The target is 4a-hydroxytetrahydrobiopterin dehydratase from Piscirickettsiaceae, modelled with this sequence: MSPKWKQRDKAGTLEARYEFASFDVLREFLDEVAEVAETVGHHPNLSFGREHVSVIIYAHEQSGLSDIDFALAQGIDGALLKVTQETAE

The starting design is a minibinder of 65 residues: NPPPVVTLPLSGGDLIEIIVNNLERTRRKFAVARQQRDEEAVELYDVGLRYLSRALRREIERQAQ

Folding the sequences together gives this model.
């Protein structure tokens, strides 16, 4: 969905990287991603440091990327918007 | 001799192994952060460990179904 996502059909992955200037916002993002993953029923692989989170969504189905993977990517984009909008409000 | 089924997607065992490796890596980062008394990093990796532990549990449950 979002232009941040790289779709790798041969590897069966969707990959994105998110940058954060605030640790509190990054921590809230991780918490929101956890909730999105529970709701969707699919968990991304996360790698993180103090100022970034790298996300790799591995295809849920053995046949390759499918609707659940794209729904997870959309949900993670929504998590970013939520945590950045909450800090502005 | 089965034909090579190589590429996509990763098998269920591969997914669990990926999460376990990430969990182990994160535990090492947590230990380093504690040694350095880096409170933000300790909190960060604690949050990460909680996420990865849940993700591992959910993947194991999914494959058991």
């Amino acid at each position: 969905m979002s232009p941040k996502w790289k779709q790798r059909d041969k590897a069966g992955t969707l990959e994105a990287r998110y940058e954060f200037a605030s640790f509190d916002v990054l921590r809230e993002f991780l918490d929101e991603v956890a909730e999105v993953a529970e709701t969707v029923g699919h968990h991304p692989n996360l790698s993180f440091g103090r100022e970034h989170v790298s996300v790799i969504i591995y295809a849920h189905e053995q046949s390759g990327l499918s609707d659940i993977d794209f729904a997870l990517a959309q949900g993670i984009d929504g998590a970013l918007l939520k945590v950045t909008q909450e800090t502005a409000e | 001799n089965p034909p090579p089924v190589v590429t996509l997607p990763l098998s269920g065992g591969d997914l669990i192994e990926i999460i376990v490796n990430n969990l182990e890596r994160t535990r090492r980062k947590f230990a380093v952060a504690r040694q350095q008394r880096d409170e933000e990093a300790v909190e960060l990796y604690d949050v990460g460990l909680r996420y990865l532990s849940r993700a591992l549990r959910r993947e194991i449950e999914r494959q058991a179904q």

The site spans a helical face of the target (Phe23, Arg27, Leu30, Ala34, Glu38), neighbouring strands (Asn45 to Phe48, and Tyr58) and loops bearing Ala11, His43, Arg50 and His60. The binder meets it with an N-terminal loop and two helices. Its first helix lies against the strands, while its second runs along the helical face and past His43. All structures and binding outcomes described here are computational estimates, and none has been measured. Each variant is made from, and compared with, the best design so far, called the working design.

Arg54Asp reverses a charge in the binder's second helix, where the arginine rests against target Glu38. Predicted binding is greatly reduced, and the starting design is retained. The variant cannot be placed reliably on the target, so its contacts are unknown, but repulsion between aspartate and Glu38 is a plausible cause.

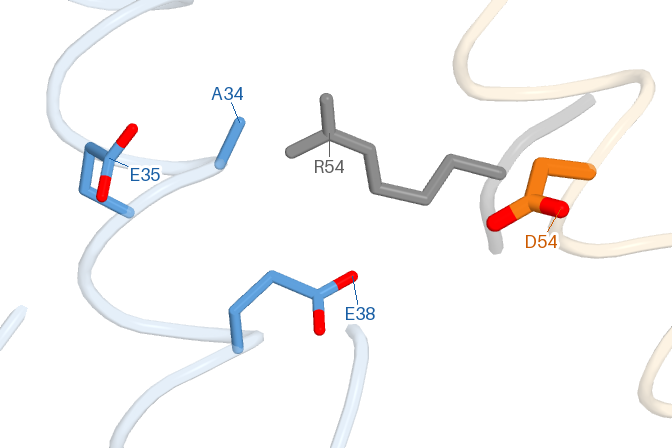
Arg54Asp near target Ala34, Glu35 and Glu38, with the old side chain in gray, the new one in orange and target residues in blue. Dashes in these pictures mark polar contacts in a single prediction; the text counts only contacts that most of the models share.

One turn along the same helix, Arg58Gln replaces a residue that forms a salt bridge with target Glu38 and leans on His43. This variant underperforms badly in silico. No trustworthy bound arrangement emerges, which leaves open whether the lost charge or some property of glutamine itself is responsible.

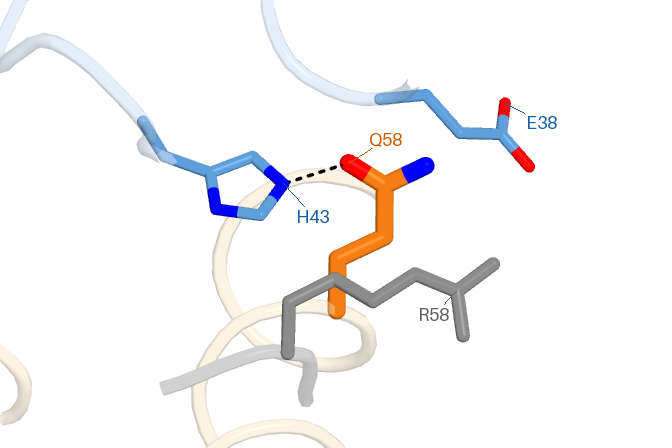
Arg58Gln beside Glu38 and His43 of the target.

Leu8His alters the binder's N-terminal loop, where leucine contacts target Ala11. Predicted binding is improved, and this variant becomes the working design. The histidine only grazes target Lys10 and Ala11, so the contacts do not explain the gain, although a more polar residue may suit this edge of the interface.

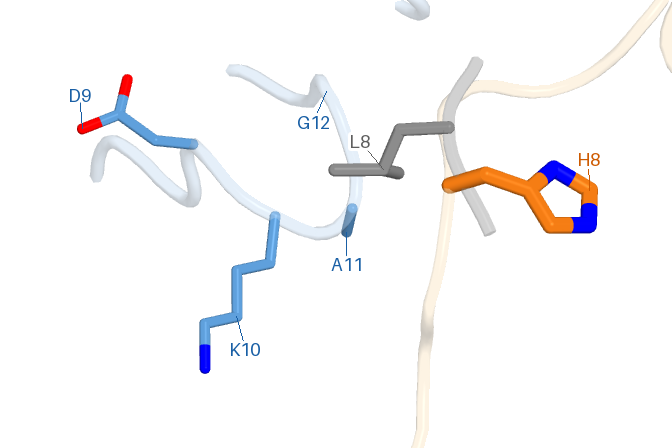
Leu8His with target Asp9, Lys10, Ala11 and Gly12.

In the first helix, Leu15Ile changes the shape of a side chain that sits against target Tyr58. The mutation is predicted to diminish binding sharply and is discarded. Isoleucine still reaches Tyr58, so no lost contact accounts for the result. Branching nearer the backbone may fit the helix or the aromatic ring less well.

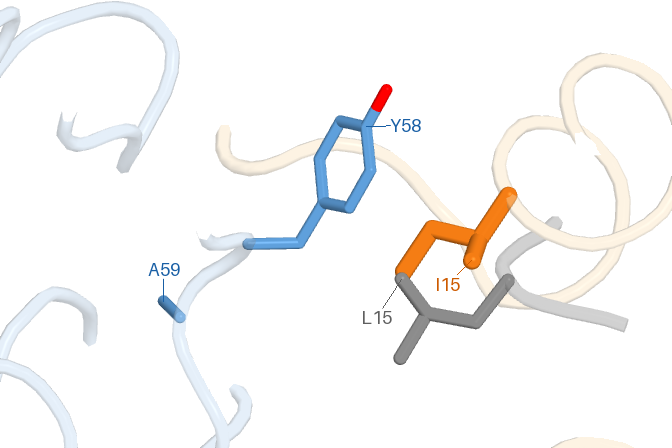
Leu15Ile next to target Tyr58 and Ala59.

Glu40Gln neutralises a residue early in the second helix that, in the working design, touches target Phe23 and pairs with the charge of Arg50. The variant outperforms that design in silico, and Gln40 is carried forward with His8. Glutamine keeps the Phe23 contact without the salt bridge. A neutral amide may be cheaper than a carboxylate to shield from water beside an aromatic ring.

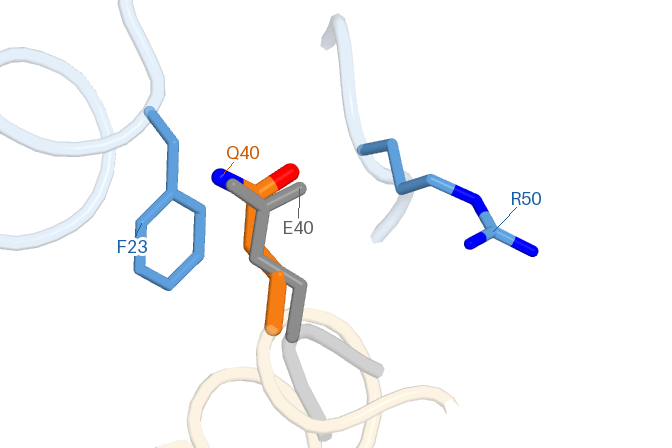
Glu40Gln and the target's Phe23 and Arg50.

Asn22Val places a hydrophobic group in the first helix, where asparagine hydrogen-bonds to target Asn45 and the backbone of Leu46. Predicted binding falls steeply, so asparagine stays. The binder settles in a different position, with valine making no lasting contact with the target. Because hydrogen bonds are directional, those of Asn22 probably help align the helix with the target strand.

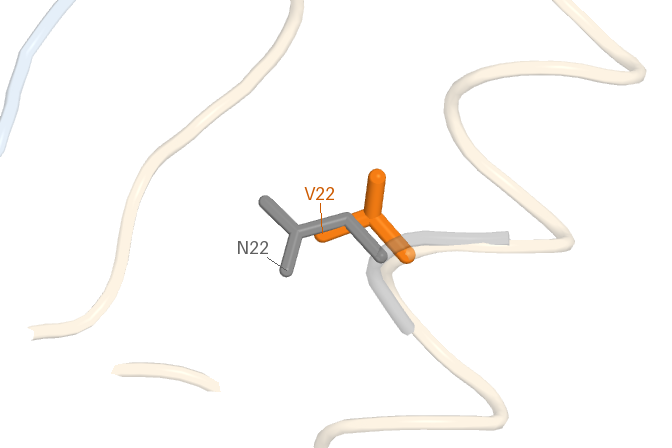
Asn22Val, with the old binder superimposed on the new pose and no target residue near enough to draw.

Leu15Ile is next made in the design carrying both His8 and Gln40, again replacing the leucine that meets target Tyr58. Predicted binding is once more greatly reduced. This time isoleucine has no stable target contact, while binder Ile18 gains a contact with target Asn45 and binder Lys29 hydrogen-bonds to the backbone of target Phe48. Taken together, the two backgrounds suggest that leucine's shape matters here, beyond its hydrophobicity.

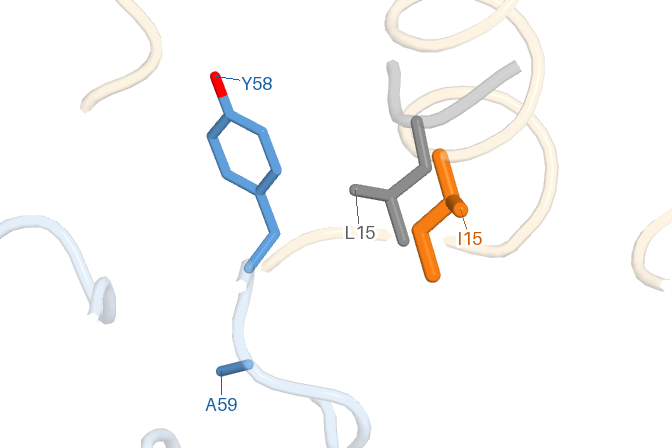
Leu15Ile in the His8 and Gln40 background, with target Tyr58 and Ala59.

Ala55Leu enlarges a small residue of the second helix that lies against target His43. The variant underperforms in silico and is not kept. Leucine reaches both His43 and Asn45, and binder Lys29 gains a hydrogen bond to the target's Phe48 backbone. However, binder Val47 loses target Leu30, and binder Tyr51 loses target Ala34 and His43, suggesting that the extra bulk disturbs neighbouring packing.

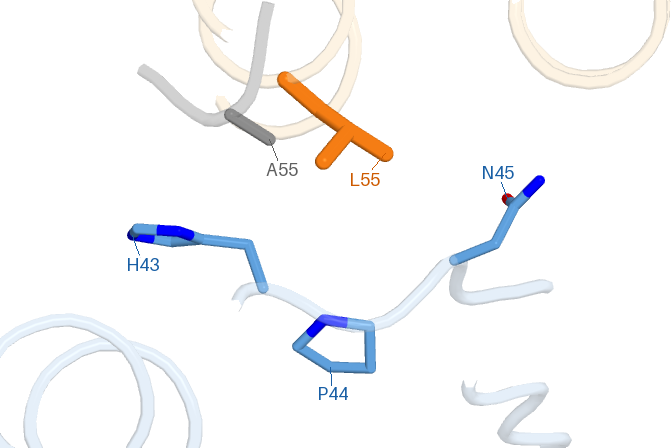
Ala55Leu alongside target His43, Pro44 and Asn45.

Ala55Val puts a shorter branched side chain at the same contact with target His43. It is predicted to diminish binding severely, and alanine remains. Valine touches His43 and the Lys29 hydrogen bond appears again, but binder Tyr51 parts from His43 and binder Leu44 from target Gly49. The position seems to have little spare room, and valine's poor helix propensity may explain why it fares worse than the larger leucine.

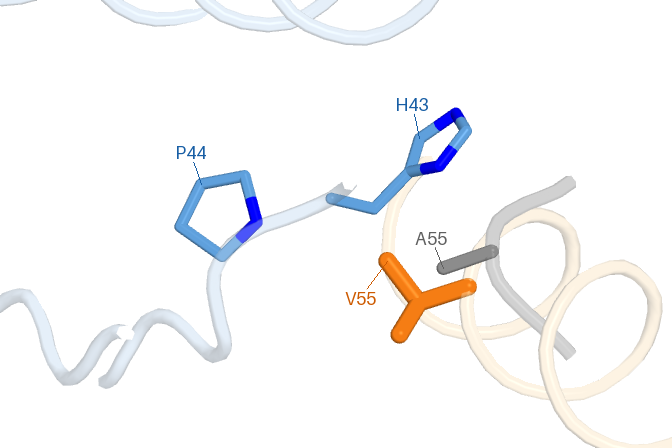
Ala55Val with target His43 and Pro44.

Near the start of the second helix, Ala41Pro replaces an alanine that only brushes target Arg50. A large drop in predicted binding follows, and the mutation is set aside. Proline is just as marginal a contact for Arg50, so the cause may lie in the backbone, which its ring constrains and deprives of an amide hydrogen.

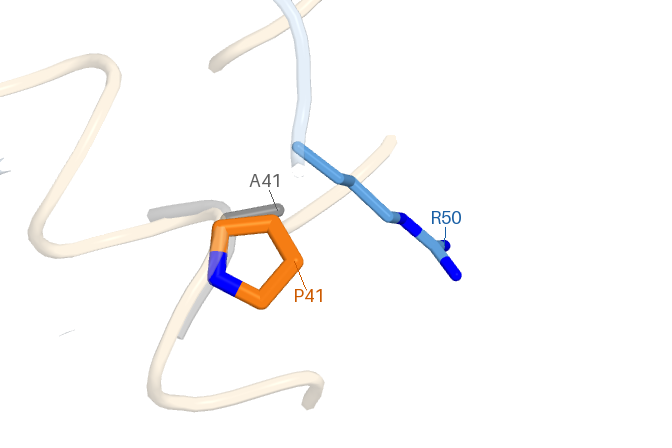
Ala41Pro near Arg50 of the target.

Arg58Lys exchanges one positive side chain for another at the position that bridges to target Glu38 and rests on His43. Predicted binding is reduced, leaving the working design as it is. Lysine preserves both interactions, so the contacts offer no clear explanation. Keeping the charge pair is evidently not enough to match arginine in the model.

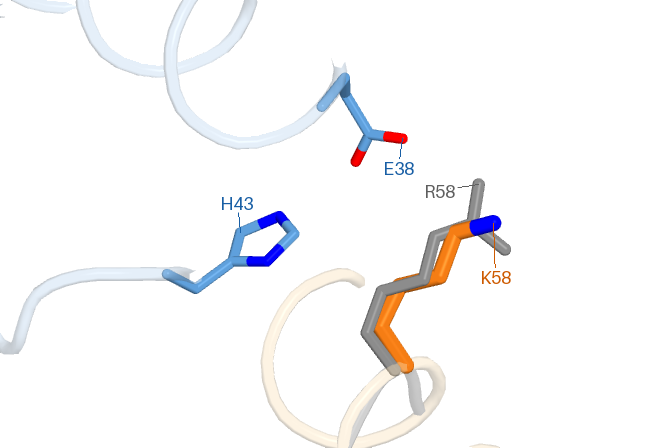
Arg58Lys shown with target Glu38 and His43.

Arg58Val instead substitutes a short hydrocarbon side chain for the arginine that engages target Glu38 and His43. This mutation is predicted to boost binding and joins the working design. Valine retains the His43 contact, although the salt bridge disappears and binder Tyr45 no longer meets target Phe48. Given the results for lysine and, in an earlier background, glutamine, compact nonpolar packing on His43 may serve better here than a flexible polar chain.

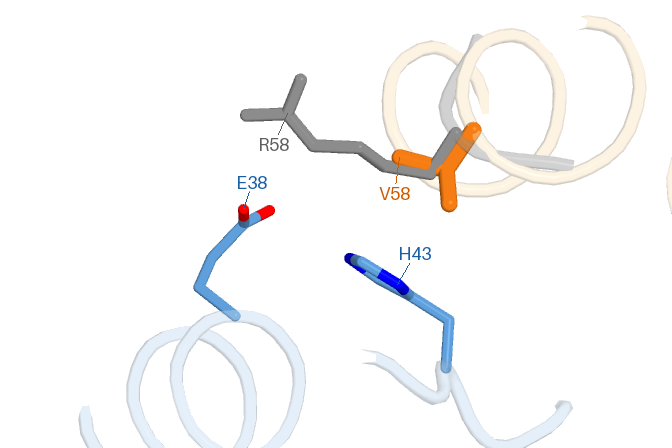
Arg58Val and the neighbouring target residues Glu38 and His43.

Glu43Lys reverses the charge of a second-helix residue that lies against target Phe23 and Arg27 and forms a salt bridge with the latter. The variant underperforms the working design in silico, so glutamate is kept. Lysine holds on to Phe23 but loses Arg27, probably because an attractive pair has become two like charges.

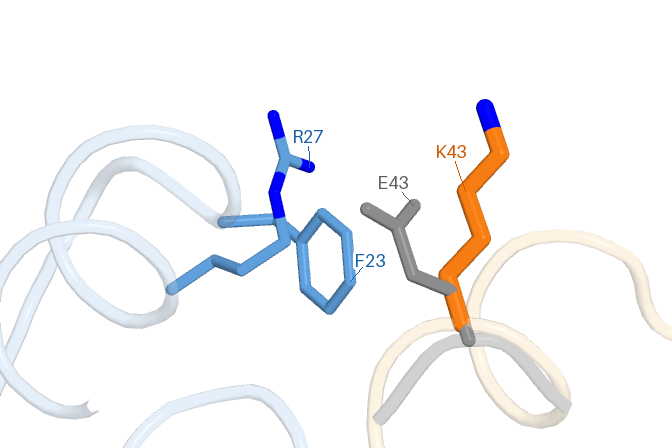
Glu43Lys beside target Phe23 and Arg27.

In the first helix, Arg25Ile replaces an arginine with only a glancing contact to target Ser47. Predicted binding is essentially unchanged, and the mutation is not adopted. Isoleucine finds no consistent partner on the target, as expected if this position contributes little to the interface.

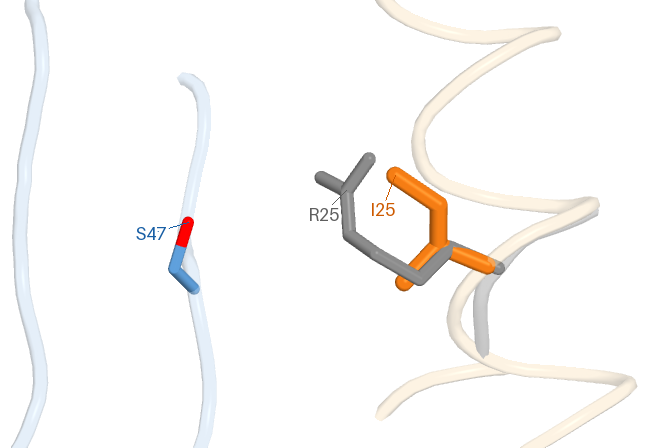
Arg25Ile with the target's Ser47.

Thr7Ser removes a methyl group from a residue of the N-terminal loop that skims target Lys10 and Ala11. The variant performs about as well as the working design in silico, and threonine stays. Serine makes the same faint contacts, suggesting that the methyl group does little there.

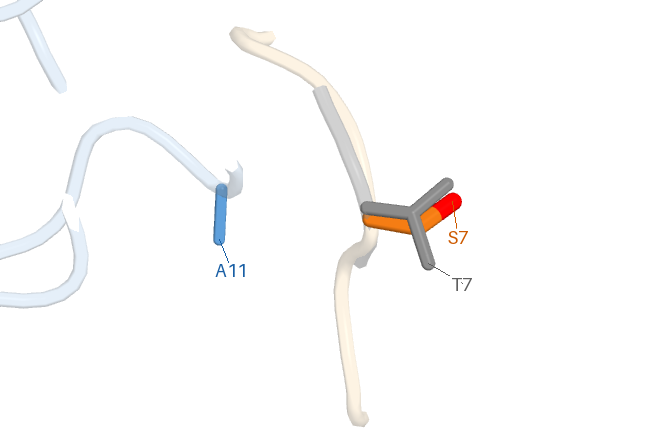
Thr7Ser near target Ala11.

Ala41Leu lengthens the second-helix alanine that scarcely reaches target Arg50. There is no appreciable change in predicted binding, and alanine is retained. Leucine makes fuller contact with Arg50, while binder Glu43 loses its contact with target Phe23, and the two effects may cancel. This tolerance of bulk supports a backbone explanation for the proline result.

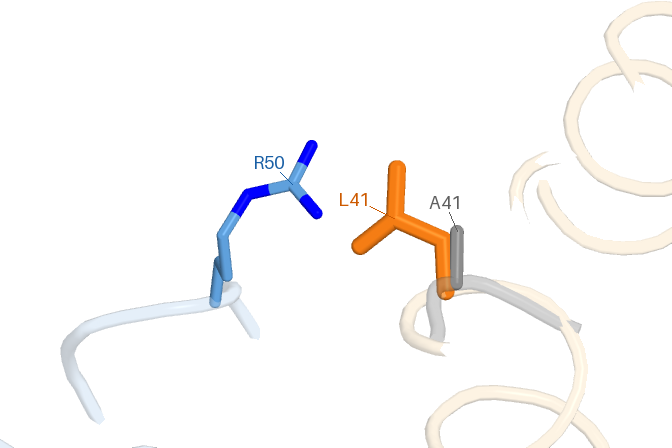
Ala41Leu next to target Arg50.

The best design overall carries Leu8His, Glu40Gln and Arg58Val. Its interface is modelled with confidence, and its predicted binding is greatly improved over the start. Its sequence is: NPPPVVTHPLSGGDLIEIIVNNLERTRRKFAVARQQRDEQAVELYDVGLRYLSRALRVEIERQAQ

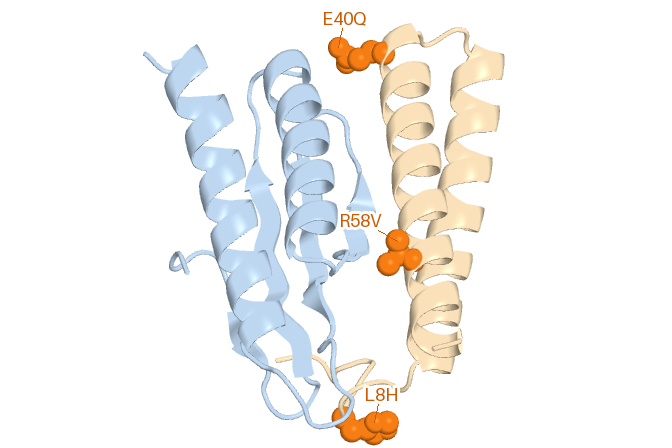
The final complex, with the target in pale blue, the binder in pale orange and the side chains that differ from the start as orange spheres.

Against this target, the predictions favor a closely fitted hydrophobic surface held in register by polar contacts. Binder Leu10, Leu15 and Ile18 gather on target Tyr58, with leucine strongly preferred to isoleucine at position 15, and binder Asn22 supplies hydrogen bonds to the strand at Asn45 and Leu46. In the second helix, Leu44, Val47, Tyr51 and Leu52 cover the target surface around Phe23, Leu30, Pro44 and Phe48, although their role rests on modelled contacts alone, since none is mutated. Target His43 is best met by a small alanine at binder position 55 and a compact valine at 58.

Around this core, the predictions favor arginine at binder position 54 facing target Glu38, glutamate at 43 facing target Arg27, and histidine at 8 in the loop. Position 40 does better with neutral glutamine, which in the final model touches target Phe23 and also hydrogen-bonds to Arg50. A salt bridge is therefore not always worth keeping, as positions 40 and 58 show. The changes to avoid are charge reversal at 43 or 54, loss of the hydrogen-bonding side chain at 22, isoleucine at 15, added bulk at 55, glutamine or lysine at 58, and proline at 41.